# Edits to a minibinder against a Sulfolobaceae methyltransferase

The target is a class I SAM-dependent methyltransferase from Sulfolobaceae.

Target sequence: METLREIFSSDLSEYWNEAKEINDRIKRTLGPSFPYALSERKRFILYSVVRYYNPEVVIETGVGPGVSSTIILSALNKGTLYSIDVRDTLENGKPVGFLVPNELRSKWKLYIGKSKDVLPNILREIKKIDIFLHDSEHTFENVMFELNMAWNYLKSGGIIFIDNMDFTEAPYKFVKEKNVKLYRLSDEAGGFGMILKK

Starting binder: SLLEKGNKFVQSVGKFPRKFFKLVEKVAKDAGIELYKVKEEDIKDEDIEEFRKLAKEDLGEELTEEEAKVYLWAKVKMMAR

A model of the two together, with the target as the first chain:
Amino acid sequence: METLREIFSSDLSEYWNEAKEINDRIKRTLGPSFPYALSERKRFILYSVVRYYNPEVVIETGVGPGVSSTIILSALNKGTLYSIDVRDTLENGKPVGFLVPNELRSKWKLYIGKSKDVLPNILREIKKIDIFLHDSEHTFENVMFELNMAWNYLKSGGIIFIDNMDFTEAPYKFVKEKNVKLYRLSDEAGGFGMILKK
Amino acid sequence: SLLEKGNKFVQSVGKFPRKFFKLVEKVAKDAGIELYKVKEEDIKDEDIEEFRKLAKEDLGEELTEEEAKVYLWAKVKMMAR
Repeated sequence: METLREIFSSDLSEYWNEAKEINDRIKRTLGPSFPYALSERKRFILYSVVRYYNPEVVIETGVGPGVSSTIILSALNKGTLYSIDVRDTLENGKPVGFLVPNELRSKWKLYIGKSKDVLPNILREIKKIDIFLHDSEHTFENVMFELNMAWNYLKSGGIIFIDNMDFTEAPYKFVKEKNVKLYRLSDEAGGFGMILKK
Repeated sequence: SLLEKGNKFVQSVGKFPRKFFKLVEKVAKDAGIELYKVKEEDIKDEDIEEFRKLAKEDLGEELTEEEAKVYLWAKVKMMAR
């Protein structure tokens, strides 16, 4: 398992340290109802890479309480996060993404619907993306669909993150077909994967 | 709690056999609803027993019927996101 320093040929430790306060806030407010929320080590990884990359356009599928959304939005400078979730209301009766602080919402565009219905429309409108995070339904068909859609619009040097990379064979099949490397960034839960586009 | 154990079980197995993912997809089909809408009470007895069998055969875990139901439910939630 390669380190962020090895992958990016750069020391990201200062960004990793910045994420501590953000993660502490998430831990205080998340509560027990969302075991599927992005696990702790993945939050530090995601924050550090987004800070390092300094993207203009990030798309995430799967919001839930808004853990990954909060992490990405906190790391963004001038960029925009486009988020998709099938639900508008969560298990605890709160709106999807309720953890996202109000002060970050000017950089946030939330869409309610299935990825297969929403993602193509977003991508056609914005035309190019820097970073894509898959964290929606972890079925073979949905993962394969989202990776292929994102890949076609991903900039050269762009990044795909795949939460729970081991839940299906789709990430492994996808990288074999594209002849690219699948990085494993964390072994927490179902793993945290990354693909770089040249 | 039992649910906490189920959540830990489904989170800690980094390489679940494909049979488990196929079973979760089958749960939605057997319930007649989309995966993200599936509730614990929608899970059919035959899918619970299949999960129990897979847990024993592939993971060496002897689960009670109640454990298998809760653990399968935890897996459904993790996949449906």

All structures and changes in binding described here are computed, not measured.

## 1. E34Y

Against the starting design, which is the initial reference, mutant E34Y shows a large predicted loss in affinity. Binder Glu34 lies in a loop and forms a salt bridge with target Lys114. Tyrosine removes the negative charge, a likely reason why the mutant cannot be placed reliably on the target.

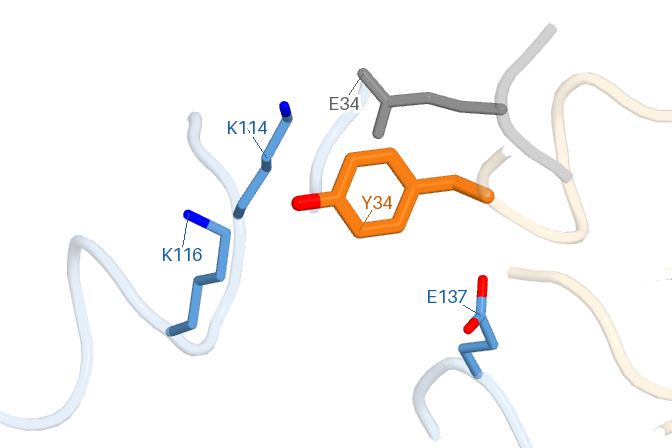
E34Y near target Lys114, Lys116 and Glu137, with the old side chain gray, the new one orange and target residues blue. Here and below, any dashes link polar atoms that lie close in one sampled model; some don't hold up in repeat predictions, and the text doesn't count them.

## 2. L35P

With L35P, the binder is expected to be a looser partner. Leu35, in the same loop, packs against target Glu137. Proline shortens the side chain's reach and constrains the backbone. Either could matter, but the modelled complex is too uncertain to say.

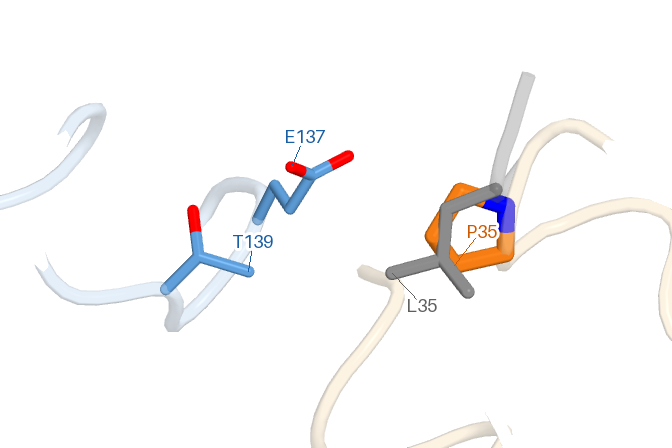
L35P near target Glu137 and Thr139.

## 3. Y36L

The prediction for Y36L is a loss in affinity. The binder's loop residue Tyr36 rests on target Val86, whereas the mutant has no dependable binding position. Leucine is also hydrophobic, so the tyrosine's ring or hydroxyl may be what counts.

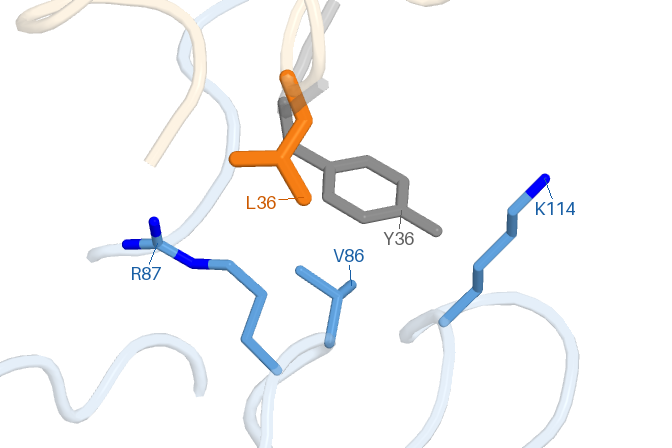
Y36L near target Val86, Arg87 and Lys114.

## 4. E34I

Mutant E34I shows a large drop in computed affinity. Isoleucine cannot replace the salt bridge to target Lys114, and no clear binding arrangement emerges. Aliphatic and aromatic replacements thus fare alike, which points to the missing charge.

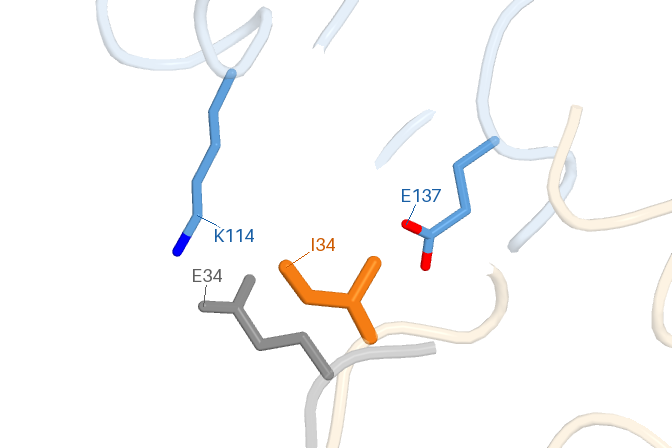
E34I near target Lys114 and Glu137.

## 5. E34K

E34K is predicted to make the binder a much looser partner. Lysine keeps a long, polar side chain but reverses the charge facing target Lys114, plausibly turning attraction into repulsion. The binder's position becomes uncertain.

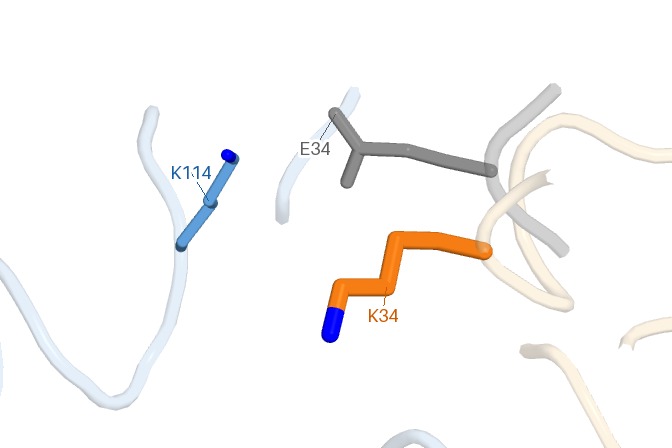
E34K near target Lys114.

## 6. K15Y and E34R

For K15Y with E34R, the forecast is a large loss in affinity. In the reference, binder loop residue Lys15 lies against target Asp166 and Glu34 pairs with target Lys114. The mutant yields no trustworthy complex. Losing the acid at position 34 could suffice to explain this, leaving the effect of Tyr15 unknown.

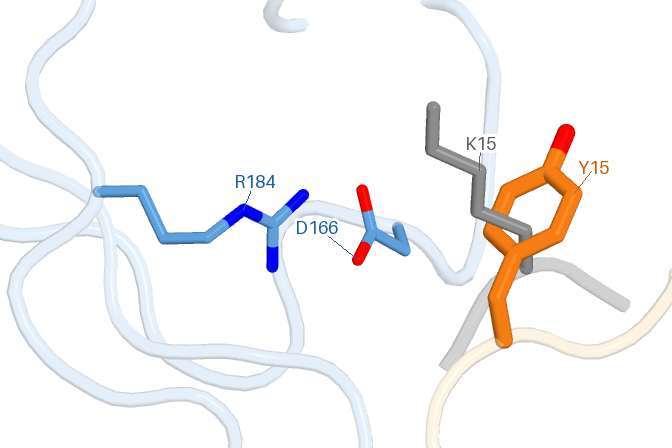
K15Y near target Asp166 and Arg184.

## 7. A80N

Mutant A80N has a far lower predicted affinity than the reference. Ala80, in the binder's fourth helix, only grazes target Glu137, and the mutant's placement is unresolved. So slight a contact does not explain the loss, although the larger, polar asparagine may crowd the site or weaken the helix.

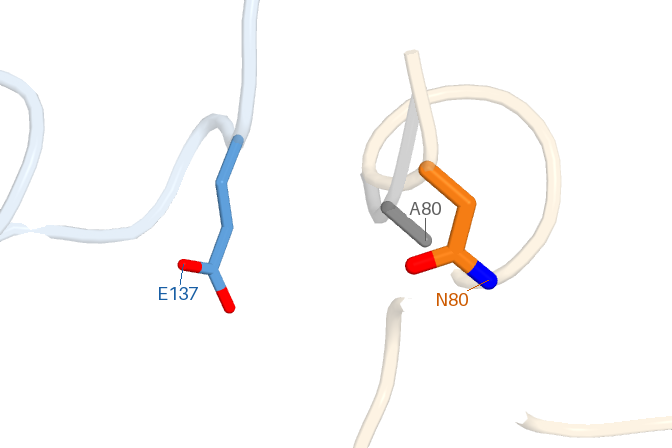
A80N near target Glu137.

## 8. L35Q

Introducing L35Q is expected to loosen binding greatly. Glutamine puts a polar amide where binder Leu35 packs on target Glu137, and no convincing complex results. Together with L35P, this suggests that leucine's nonpolar shape matters, even beside a charged residue.

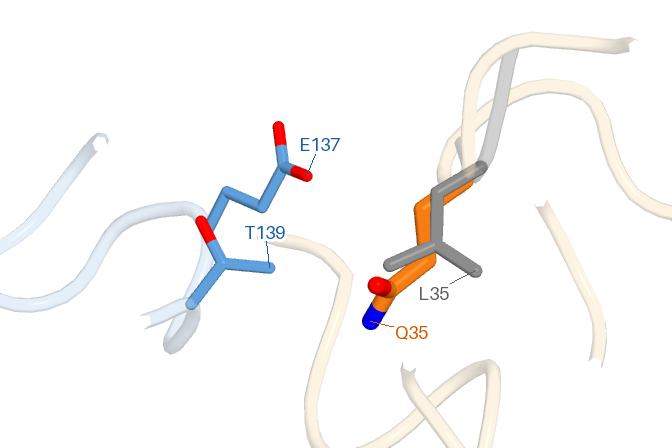
L35Q near target Glu137 and Thr139.

## 9. F21W

The prediction for F21W is a gain in affinity. Phe21, in the binder's second helix, packs on target Asp166 and Phe167. Trp21 gives up Asp166, keeps Phe167 and reaches Phe140, Thr168 and Glu169, so the larger ring probably covers this partly aromatic surface better.

Elsewhere, binder Glu25 gains a hydrogen bond to the backbone of target Phe140, and binder Met78 meets target Pro35. Binder Arg18 loses its packing on target Glu169. This mutant becomes the reference.

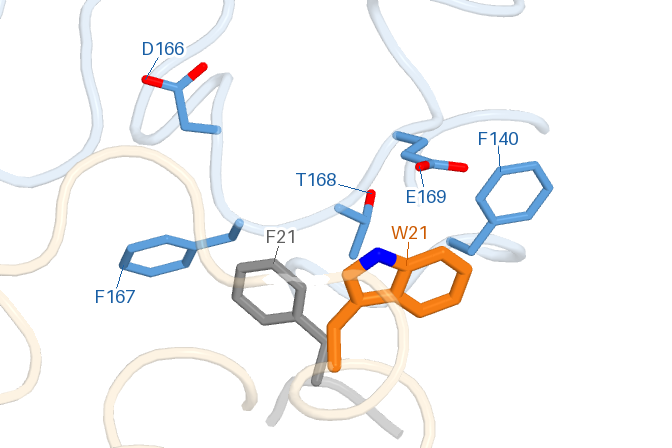
F21W near target Phe140, Asp166, Phe167, Thr168 and Glu169.

## 10. Y36E

Against the new reference, mutant Y36E shows a large predicted loss in affinity. Binder Tyr36 now lies against both Val86 and Arg87 of the target, while the glutamate version finds no well-defined position. As with leucine, the lost ring is a plausible cause, and an acid near the arginine does not appear to compensate.

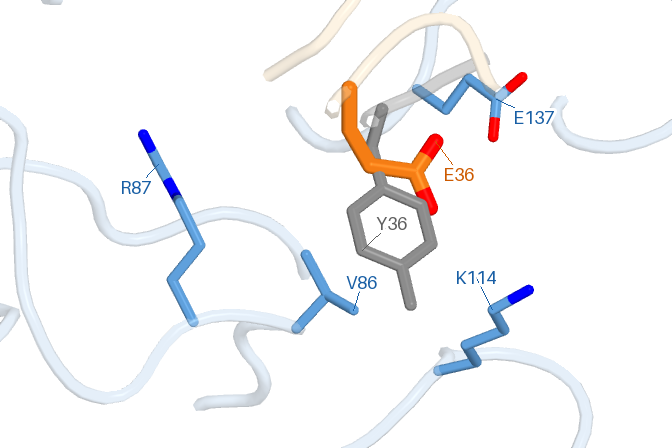
Y36E near target Val86, Arg87, Lys114 and Glu137.

## 11. M79H

With M79H, the binder is expected to be a tighter partner. Met79, in its fourth helix, packs on target Thr139 and Phe167 and shares a backbone-to-backbone hydrogen bond with target His138. His79 loses Thr139 but keeps the rest, and its side chain adds a hydrogen bond to the His138 backbone. A ring that can both pack and hydrogen-bond probably accounts for the gain. The reference now carries F21W and M79H.

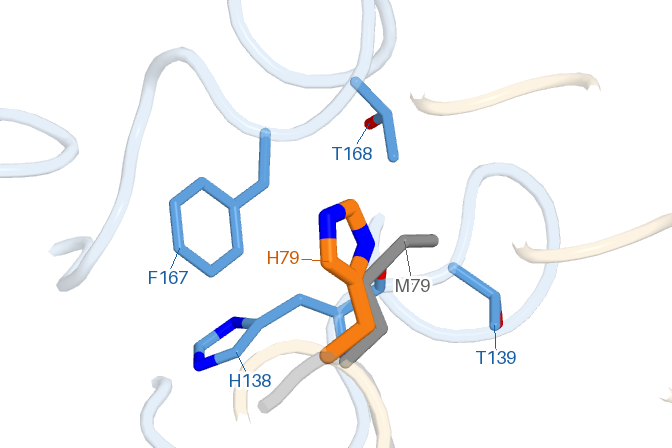
M79H near target His138, Thr139, Phe167 and Thr168.

## 12. V13L

The forecast for V13L is a loss in affinity. Neither side chain at this position in the binder's first helix makes steady contact with the target. Binder Lys15, however, leaves target Asp166 to pack and form a salt bridge with Asp187, and binder Gln11 loses its contact with target Ala189. The effect therefore seems indirect, with the bulkier leucine perhaps shifting its neighbors.

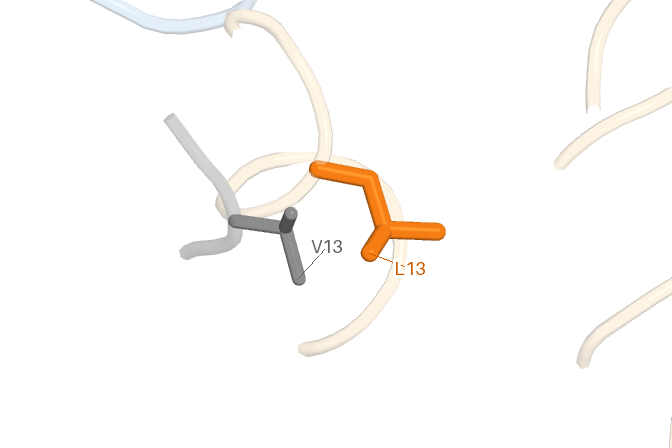
V13L, with no target residue close enough to be drawn.

## 13. V10I

Mutant V10I shows essentially no change in computed affinity. Position 10 is also in the binder's first helix, and neither residue consistently touches the target. Isoleucine keeps valine's branching, and its extra carbon seems to be tolerated. The reference is unchanged.

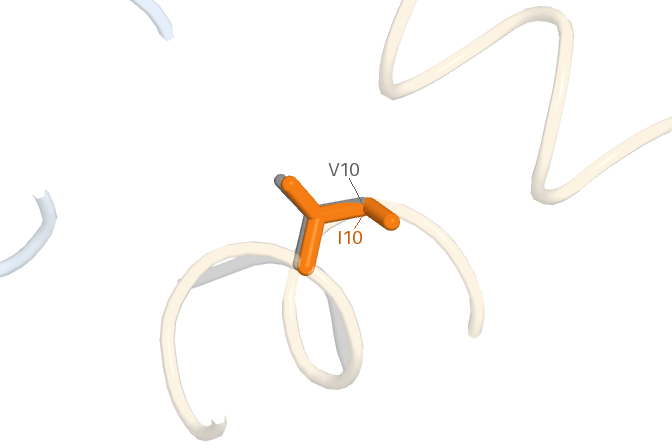
V10I, with no target residue near enough to be shown.

## 14. N7Y and K8E

Together, N7Y and K8E are predicted to make the binder a tighter partner. Both lie in its first helix. Tyr7 packs on target Pro35, as Asn7 did, while position 8 makes no lasting target contact before or after. Aromatic rings often pack well on proline, and the charge reversal could affect the helix or longer-range electrostatics, but neither edit is tested alone. Both are carried into the reference.

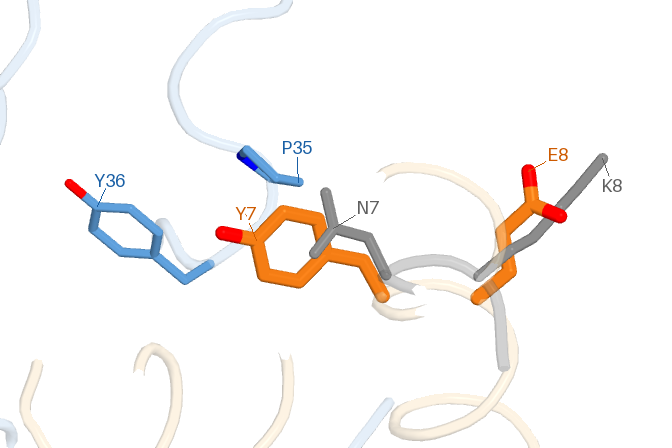
N7Y and K8E, with target Pro35 and Tyr36.

## 15. K15W and M78F

The prediction for K15W with M78F is a large loss in affinity. In the reference, binder Lys15 packs on target Asp166, and Met78 in the fourth helix packs on target Phe167. With two flexible side chains exchanged for bulky rings, the complex is no longer modelled reliably. Crowding or the lost positive charge may be responsible, but the two edits' effects cannot be separated.

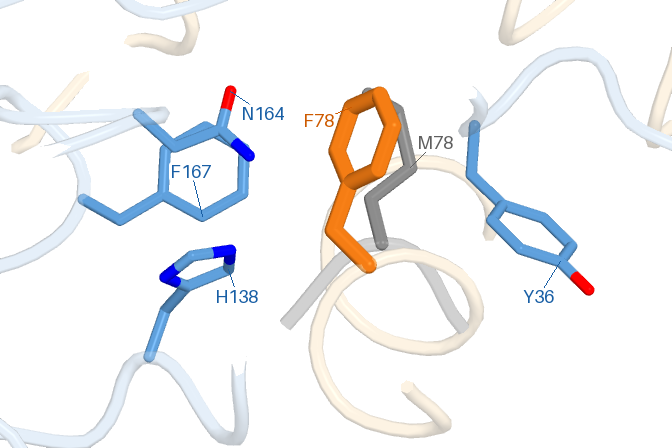
M78F near target Tyr36, His138, Asn164 and Phe167.

## 16. E34D and L35F

The mutant combining E34D and L35F has a lower predicted affinity than the reference. Binder Asp34 keeps the salt bridge with target Lys114, and binder Phe35 keeps the packing on target Glu137 while adding Thr139. These contacts do not explain the loss, though the shorter acid or the larger ring might strain the loop. This is the only mutant at position 34 to retain both the negative charge and a well-defined complex.

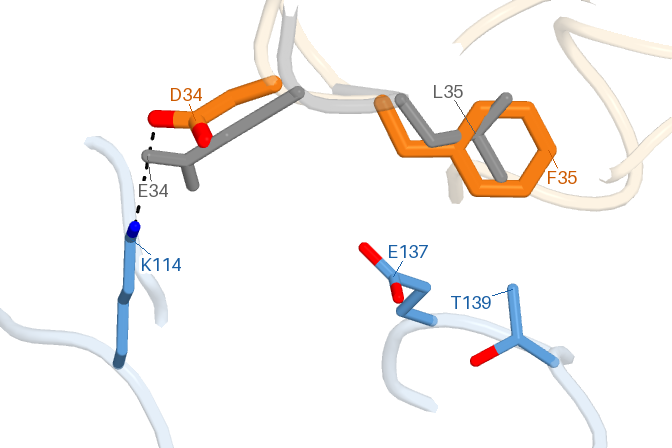
E34D and L35F near target Lys114, Glu137 and Thr139.

## The resulting design

The best design is mutant 14, carrying N7Y, K8E, F21W and M79H. Its interface is modelled with confidence, and it is predicted to bind far better than the starting design.

Final binder: SLLEKGYEFVQSVGKFPRKFWKLVEKVAKDAGIELYKVKEEDIKDEDIEEFRKLAKEDLGEELTEEEAKVYLWAKVKMHAR

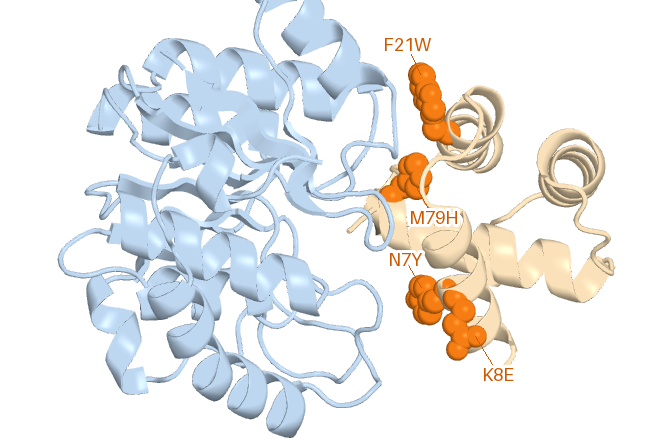
The whole final complex, with the target pale blue, the binder pale orange and the side chains that differ from the start as orange spheres.

## What the predictions favor

Around target Phe167, the predictions favor a large aromatic at binder position 21, where tryptophan also reaches target Phe140 and Thr168. At position 79 they favor histidine, which packs on Phe167 and hydrogen-bonds to the backbone of target His138. Near target Pro35, binder Tyr7 is favored in combination with Glu8.

The binder's loop is best left as it began, with an acidic Glu34 facing target Lys114, a nonpolar Leu35 on target Glu137 and an aromatic Tyr36 on target Val86.

Other contacts persist but are never tested by an edit. Binder Arg18 and Arg81 form salt bridges with target Glu169 and Asp135, respectively, although Arg81 also sits near the like charge of target Arg87. Binder Gln11 and Glu25 hydrogen-bond to the backbones of target Pro35 and Phe140.

In the binder, the predictions argue against a neutral or positive residue at 34, proline or glutamine at 35, leucine or glutamate at 36, leucine at 13, asparagine at 80, and bulky rings at 15 and 78 together.